# Side-chain swaps on a nanobody against a STAS/SEC14 domain protein

The target was a STAS/SEC14 domain-containing protein from Xanthomonadaceae, and the binder was a nanobody (VHH). Every structure and binding call here came from prediction, and none was measured.

Target: MAEPTFRIEYQRNGDTLRARFSGDNSALDTLVACWMALAEELRRDPPAALLVVDEMQGAAPDPDELAQFVQSMVGLGFEGVRVAYVEAYALQVPEAEVGEILAREQGFQVRVFGNEAAAAVWLRHGMA

Starting design: EVQLVESGGGLVQAGGSLRLSCVASGIGANLLWAAWYRQPPGNERDWVATIFSSLTYYADSVKGRFTVSRDNAKNTLYLQMNSLEPEDTATYYCWDVTNNIWGQGTLVTVSS

Co-folded model of the target and the binder:
Amino acid sequence: MAEPTFRIEYQRNGDTLRARFSGDNSALDTLVACWMALAEELRRDPPAALLVVDEMQGAAPDPDELAQFVQSMVGLGFEGVRVAYVEAYALQVPEAEVGEILAREQGFQVRVFGNEAAAAVWLRHGMA
Amino acid sequence: EVQLVESGGGLVQAGGSLRLSCVASGIGANLLWAAWYRQPPGNERDWVATIFSSLTYYADSVKGRFTVSRDNAKNTLYLQMNSLEPEDTATYYCWDVTNNIWGQGTLVTVSS
Repeated sequence: MAEPTFRIEYQRNGDTLRARFSGDNSALDTLVACWMALAEELRRDPPAALLVVDEMQGAAPDPDELAQFVQSMVGLGFEGVRVAYVEAYALQVPEAEVGEILAREQGFQVRVFGNEAAAAVWLRHGMA
Repeated sequence: EVQLVESGGGLVQAGGSLRLSCVASGIGANLLWAAWYRQPPGNERDWVATIFSSLTYYADSVKGRFTVSRDNAKNTLYLQMNSLEPEDTATYYCWDVTNNIWGQGTLVTVSS
């Protein structure tokens, strides 16, 4: 039984948790494993802001899988946390934007960015 | 339509054990991505455990005491609860994440 291959690096700075995802794997298996691990870390010392830098390689999940994924995150600790998601690969931005829409429909505070500097500004100023 | 029915709840003494079952029925019911949540009296629903394919995840408060598992032949999700504490008293719900269907819940009462 194979586990998804991924690495998460965490940094805490004030009330912000930064998580950098890297690795090669199928998108859904990796997505679930990464975000379950992130939820556990988040709950250890809940932040006001979460910065996710996604450098994962591999196929993105389809919209139905993204919807299931977003629903599965309910109650895990992300409610009330401002989440900035930085997509490292330009070709995956449209798929990340679908995830953003689905997450907002569930009441999460999520926004997708193409670069970390813009994400950091948004997290500090609360520009919705 | 997928339907979920939980069972196995009841009154148990602190330190005791219970096994909850969640039987799924209907076309497309497989519980490959499913979870247990619980709602203590007068409180919000809390996450307990998740199963995704062969992977399992647990809330910190139940790690080492609870085990989630699935019997594919019976289309049934289990929650084995050991070393029960009064704080585990709650209505336990099974959730099929894929179909976004909840069961009706089964009450667990742990007395001291």

Numbering ran sequentially along each chain, without an antibody scheme. The nanobody sat across two helical stretches of the target and an adjoining loop. In CDR2, Phe52 lay against target Leu28, Asp29 and Val32, Tyr57 against Met36, and Ser54 against Met1. Trp33 of CDR1 bridged the helices, while CDR3 residues Trp95, Val97, Thr98 and Asn100 covered target Gln68, Gln71 and Ser72.

The framework also took part. Tyr37 hydrogen-bonded to the backbone of target Val74, and Trp47 rested on target Met36, Arg43 and Leu76. Target Glu40 formed a salt bridge with binder Lys63 but also lay near the like charge of binder Asp60.

Each step was built on, and compared with, the parent sequence, meaning the best design up to that point.

## Step 1: W33L

W33L was a predicted regression from the parent sequence. Binder Trp33 had spanned target Val32, Gln68, Phe69 and Ser72, and with leucine the nanobody found no reliable placement. Bridging the helices probably took a broader, flatter side chain.

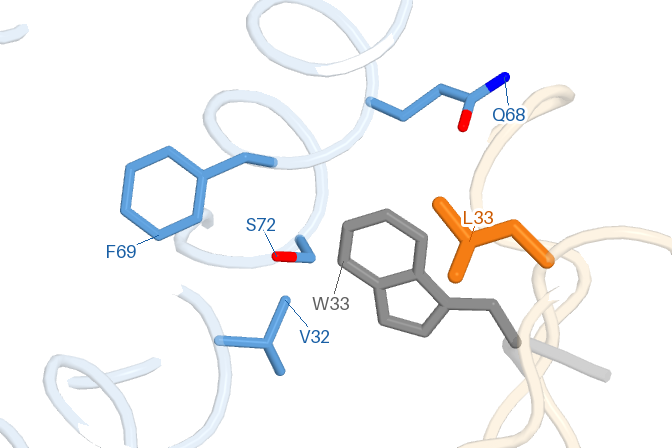
W33L beside target Val32, Gln68, Phe69 and Ser72, with the old side chain gray, the new one orange and target residues blue. Only one of the repeated predictions is pictured each time, with dashes for its possible hydrogen bonds; some don't hold up in repeat predictions, and the text doesn't count them.

## Step 2: F52S/Y57V/T98M

I called F52S/Y57V/T98M a loser for predicted binding. The original residues had covered target Leu28, Asp29, Val32, Met36 and Gln68, and the variant had no dependable pose. Removing both CDR2 rings was a plausible cause, but the swaps could not be separated.

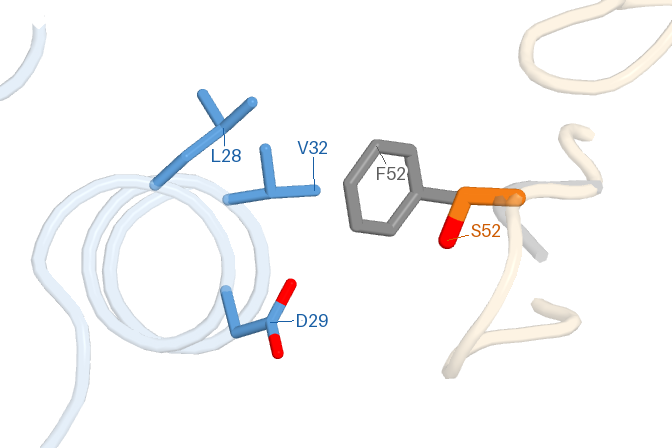
F52S near target Leu28, Asp29 and Val32, with the variant laid onto the earlier pose.

## Step 3: W95F

W95F was favorable for computed binding and was carried forward. In CDR3, tryptophan had pressed on target Gln71 and Ser72, whereas phenylalanine only grazed Gln71. The contacts did not explain the gain, though the larger ring may have been crowded against the helix.

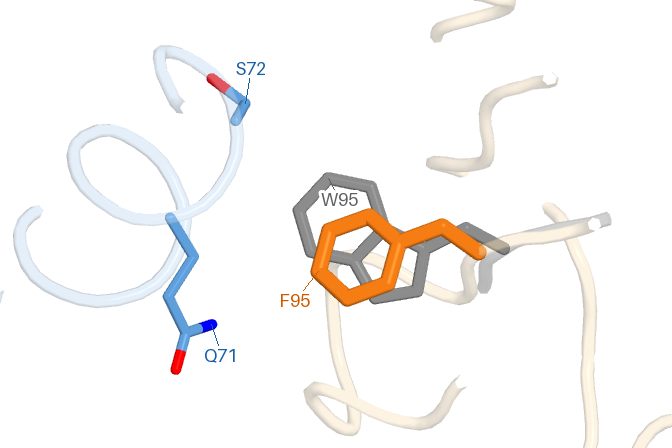
W95F beside target Gln71 and Ser72.

## Step 4: Y57L

The binder with Y57L was expected to bind far less avidly than the parent sequence. Tyrosine had lain on target Met36, and leucine left the docking uncertain. Methionine sulfur packs well against aromatic faces, which a branched aliphatic group could not offer.

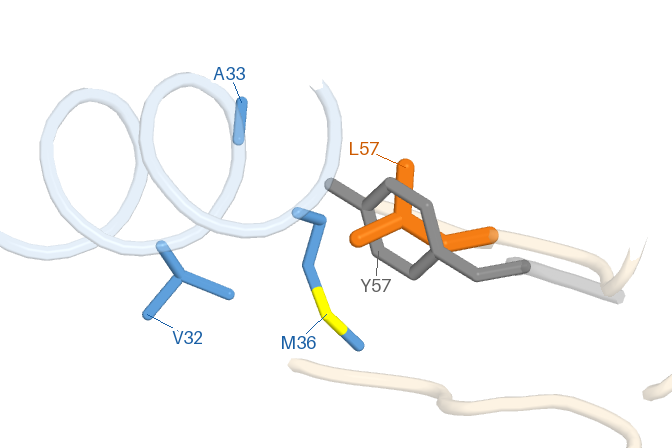
Y57L near target Val32, Ala33 and Met36.

## Step 5: Y57H

I flagged Y57H as probably much looser in the model. No trustworthy pose emerged despite the retained ring. Histidine, smaller and more polar than tyrosine, was likely a poor cover for target Met36.

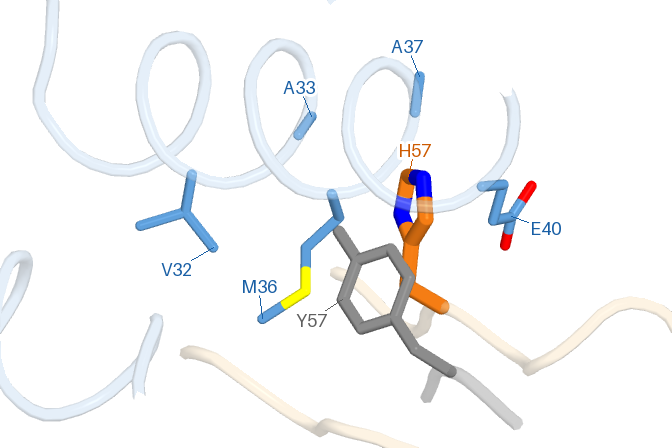
Y57H near target Val32, Ala33, Met36, Ala37 and Glu40.

## Step 6: F52Y

F52Y was a predicted improvement and joined the parent sequence. The CDR2 ring gave up target Leu28, stayed on Asp29 and Val32, and gained a hydrogen bond to Asp29. Tyrosine seemed to suit a patch with a carboxylate beside a hydrophobic side chain.

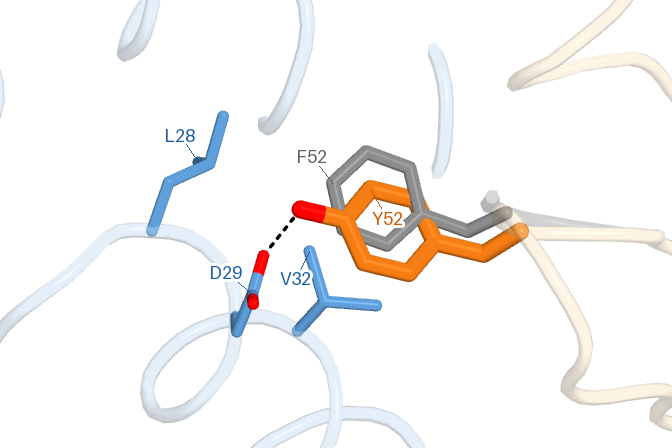
F52Y beside target Leu28, Asp29 and Val32.

## Step 7: Y57R

I called Y57R a heavy loser for modelled binding. The tyrosine's contact with target Met36 gave way to an unsettled complex. Target Glu40 was nearby, but a flexible positive side chain apparently could not substitute for the ring.

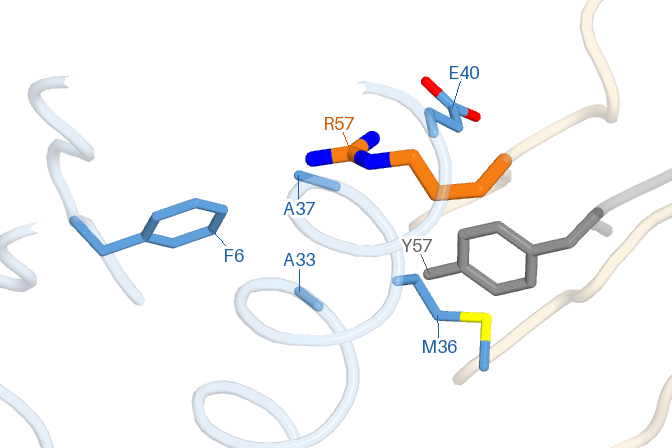
Y57R near target Phe6, Ala33, Met36, Ala37 and Glu40.

## Step 8: Y52T/Y57P/V97L

Y52T/Y57P/V97L was strongly unfavorable for predicted binding, with no credible pose. The swaps removed the rings on target Asp29, Val32 and Met36 and enlarged the CDR3 residue on Gln68 and Ser72. Proline might also have distorted CDR2, but no swap could be singled out.

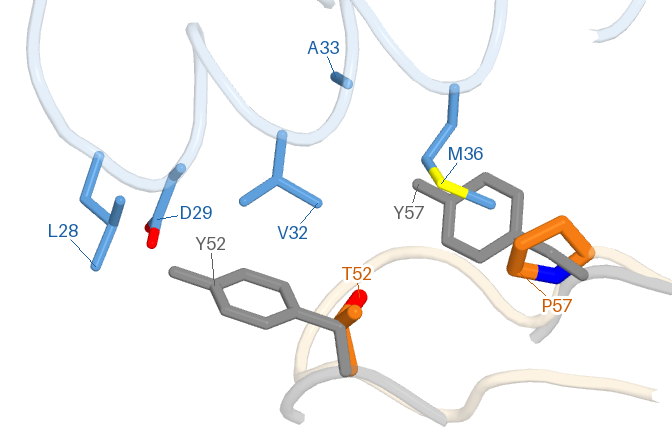
Y52T and Y57P near target Leu28, Asp29, Val32, Ala33 and Met36, with the variant laid onto the earlier pose.

## Step 9: V97L

With V97L alone, the binder was expected to bind much less avidly. Valine had touched target Gln68 and Ser72, while leucine reached Gln71 and Ser72. Binder Asn100 lost its packing on Gln71, and Thr50 replaced Trp47 on target Met36. The longer side chain may have jostled its CDR3 neighbours in this background.

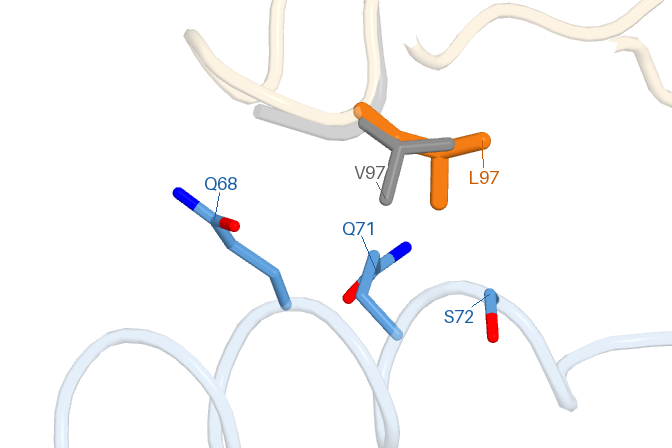
V97L beside target Gln68, Gln71 and Ser72.

## Step 10: Y52F/F95W/V97A

I flagged Y52F/F95W/V97A as probably far looser in the prediction. Contacts with target Asp29, Val32, Gln68, Gln71 and Ser72 gave way to an uncertain pose. The variant amounted to the starting design plus V97A, which suggested that alanine was too small to support CDR3 against the helix.

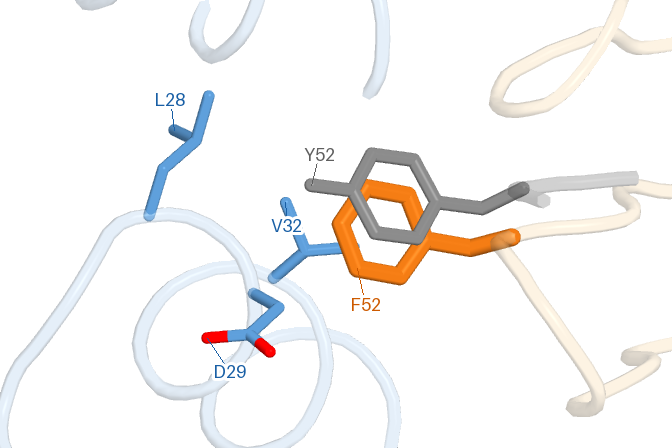
Y52F near target Leu28, Asp29 and Val32.

## Step 11: Y57F

Y57F was a computed regression. Phenylalanine kept target Met36 and added Val32 and Ala33, and binder Tyr52 reached Leu28. However, binder Tyr37, Trp47 and Phe95 lost their packing on target Val74, Gly75 and Gln71, respectively. The ring seemed sufficient for docking, with the hydroxyl perhaps helping to seat the nanobody.

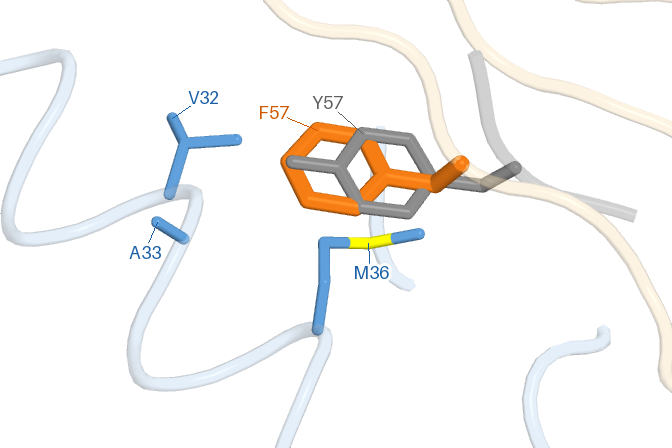
Y57F beside target Val32, Ala33 and Met36.

## Step 12: Y52L

I called Y52L a loser for predicted binding. Leucine still lay against target Asp29 and Val32 but could not hydrogen-bond to the carboxylate, and binder Thr50 replaced Trp47 on target Met36. The missing hydroxyl, the missing ring or both could have accounted for the drop.

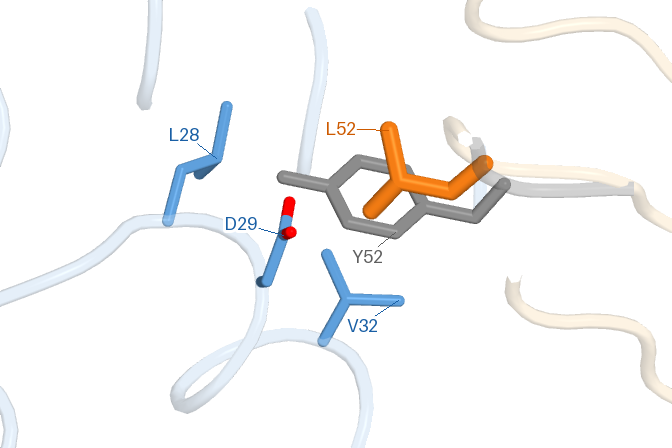
Y52L beside target Leu28, Asp29 and Val32.

## Step 13: W33F

W33F was favorable for modelled binding and was kept. Phenylalanine held target Val32, Gln68 and Ser72 while releasing Leu28 and Phe69. Binder Thr50 reached target Met36, Tyr57 reached Val32, and Trp47 left Gly75. Binder Tyr52 moved from Val32 to Leu28 and lost its hydrogen bond to Asp29, so that bond was evidently dispensable. Unlike leucine, phenylalanine preserved a flat face, and its smaller ring may have let CDR2 settle better.

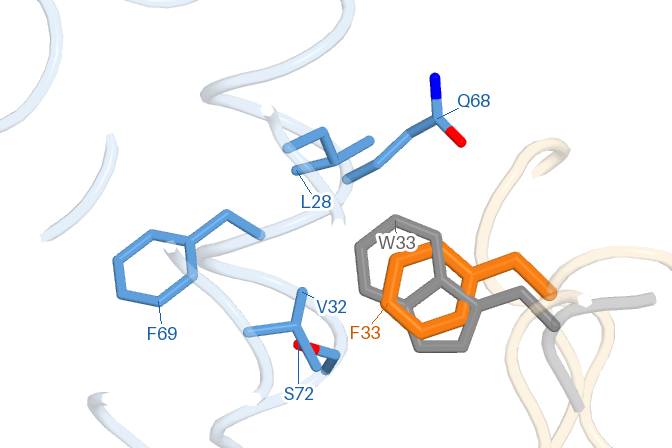
W33F beside target Leu28, Val32, Gln68, Phe69 and Ser72.

## Step 14: F95L/V97L/N100I

The binder with F95L/V97L/N100I was expected to bind more avidly and became the parent sequence. Leu95 rested on target Gln71, which phenylalanine had only brushed, and Ile100 added Ala67 to the Gln71 contact made by asparagine. Leu97 kept Gln71 and Ser72 but lost valine's Gln68 contact and backbone hydrogen bond to Gln71.

Elsewhere, binder Asp60 gained a salt bridge with target Arg43, and Trp47 and Tyr52 regained Gly75 and Val32. Binder Thr98 lost a hydrogen bond to target Gln68, and Tyr57 left Val32 and Ala33.

The aliphatic cluster plausibly suited the methylenes of target Gln71 and the methyl of Ala67. No swap earned the credit alone, but since V97L had fared badly in step 9, its effect seemed to depend on its surroundings.

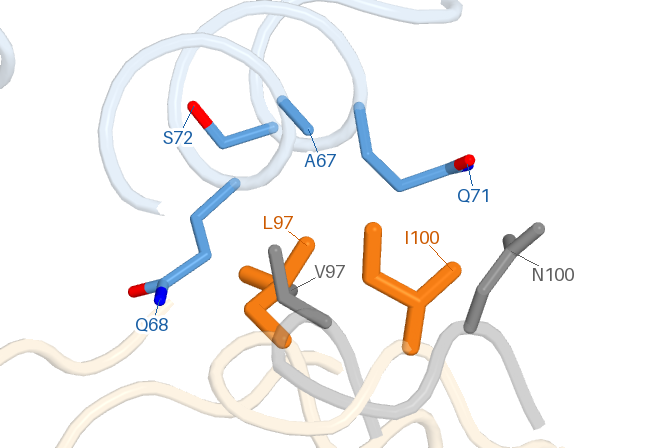
V97L and N100I beside target Ala67, Gln68, Gln71 and Ser72.

## Step 15: F33W/Y52F/L97V

I flagged F33W/Y52F/L97V as probably looser in the model. Trp33 added target Phe69, Phe52 matched tyrosine's contacts, and Val97 traded Gln71 for Gln68. Binder Asp60 lost its salt bridge with target Arg43. The drop fitted the earlier preferences for Phe33 and Tyr52, though it could not be apportioned.

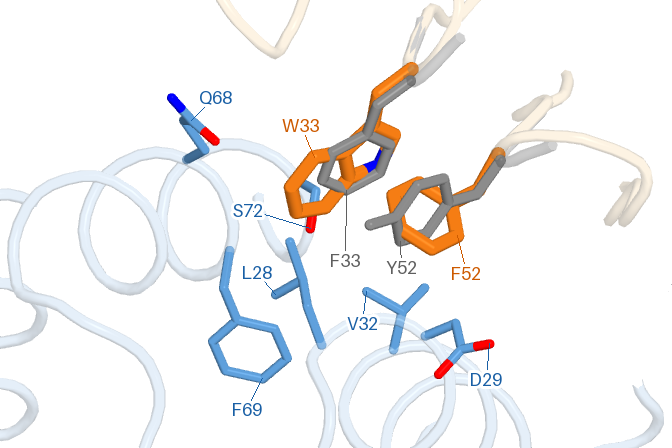
F33W and Y52F beside target Leu28, Asp29, Val32, Gln68, Phe69 and Ser72.

## Step 16: Y57F/L95G/L97I

Y57F/L95G/L97I was a large predicted regression. Phe57 again spread onto target Val32 and Ala33, and Ile97 added Gln68. Gly95 made no lasting contact where leucine had met target Gln71, and binder Ile100 slipped off Ala67. Glycine may have hollowed out the CDR3 cluster, but Y57F had already been costly alone.

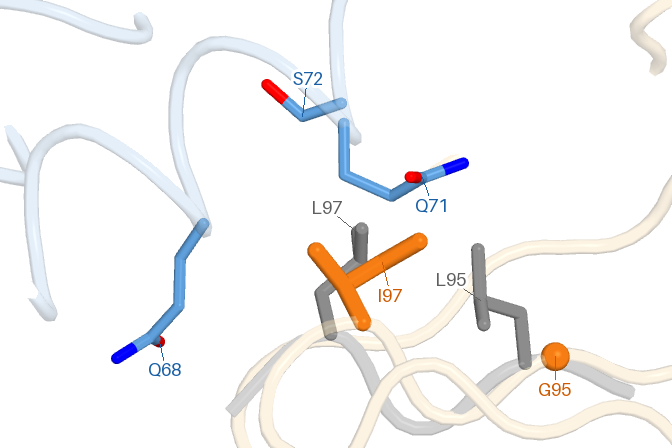
L97I and L95G near target Gln68, Gln71 and Ser72.

## Step 17: Y58K

I called Y58K about neutral for computed binding, and the parent sequence stayed. This CDR2 tyrosine had only skimmed target Arg43, and lysine made no persistent contact, although binder Tyr37 picked up packing on target Val74. The position appeared to lie outside the working interface.

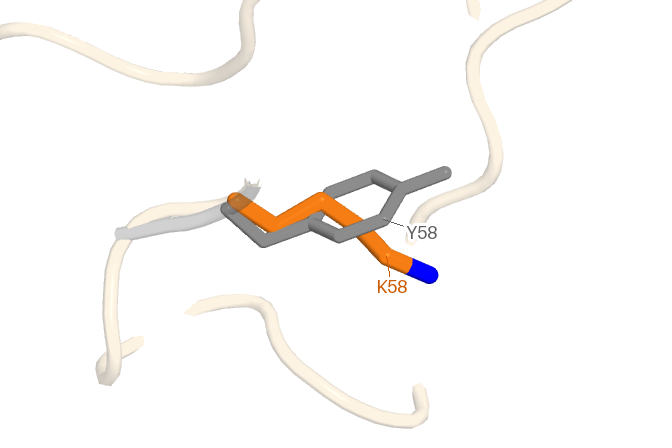
Y58K, with no target residue close enough to be drawn.

## Step 18: Y58F

Y58F was also roughly neutral for predicted binding and was not kept. Phenylalanine lost the faint touch on target Arg43, and binder Lys63 came near that like charge without evident cost. Similar results for a charge and a nonpolar ring supported a peripheral role.

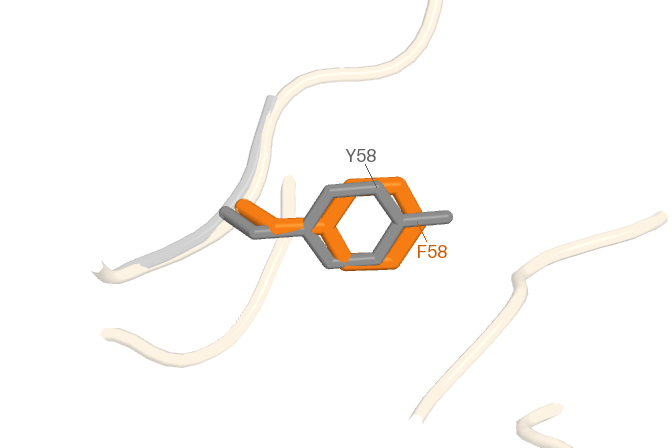
Y58F, with no target residue near enough to be shown.

## Step 19: F33Y/Y52F/L97V

The binder with F33Y/Y52F/L97V was expected to bind far less avidly. Tyr33 kept target Leu28 and hydrogen-bonded to Asp29, but left Val32, Gln68 and Ser72. Phe52 traded Asp29 for Ser72, Val97 touched only Gln68, and binder Tyr37 gained packing on target Val74. This variant differed from the milder loss in step 15 only at position 33, suggesting that the hydroxyl drew the ring out of its bridging position.

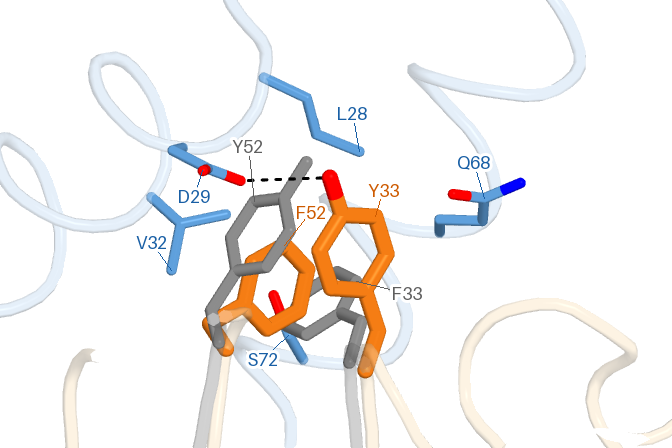
Y52F and F33Y beside target Leu28, Asp29, Val32, Gln68 and Ser72.

## What the predictions favored

The best design came from step 14 and carried W33F/F52Y/W95L/V97L/N100I relative to the start. Its predicted binding was far better than the starting design's, with a confidently modelled interface.

Final design: EVQLVESGGGLVQAGGSLRLSCVASGIGANLLFAAWYRQPPGNERDWVATIYSSLTYYADSVKGRFTVSRDNAKNTLYLQMNSLEPEDTATYYCLDLTNIIWGQGTLVTVSS

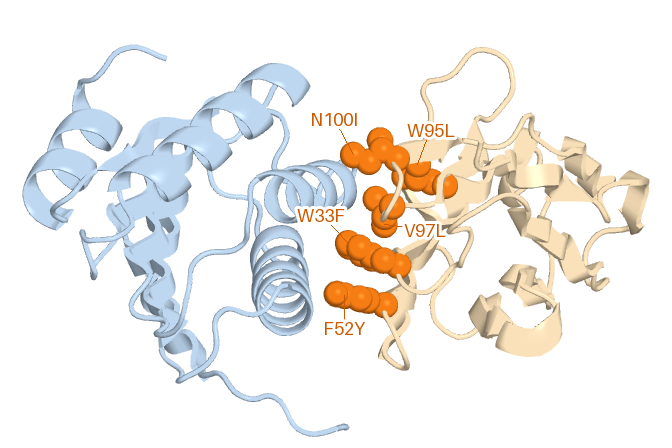
The whole final complex, with the target pale blue, the binder pale orange and side chains that differ from the start as orange spheres.

The predictions favored aromatic rings along the target's Leu28 to Met36 stretch. Binder position 33 did best with phenylalanine, bridging target Leu28 and Val32 to Gln68 and Ser72. Position 52 preferred tyrosine over Leu28, Asp29 and Val32, even though its hydrogen bond did not persist. Position 57 was especially strict, with no replacement tried matching tyrosine on target Met36.

Against target Ala67, Gln71 and Ser72, the models favored aliphatic Leu95, Leu97 and Ile100 as a set. Around this core, binder Tyr37 bonded to the Val74 backbone, Trp47 covered Gly75 and Leu76, and Thr50 met Met36. Binder Asp60 and Lys63 paired with target Arg43 and Glu40. These supporting positions were never varied, while position 58 tolerated both swaps tried.

The predictions argued against removing the ring at binder position 33, 52 or 57, adding a hydroxyl at 33, or introducing Leu97 without its partners. Very small residues at 95 or 97 also looked unpromising, though they appeared only in combined swaps.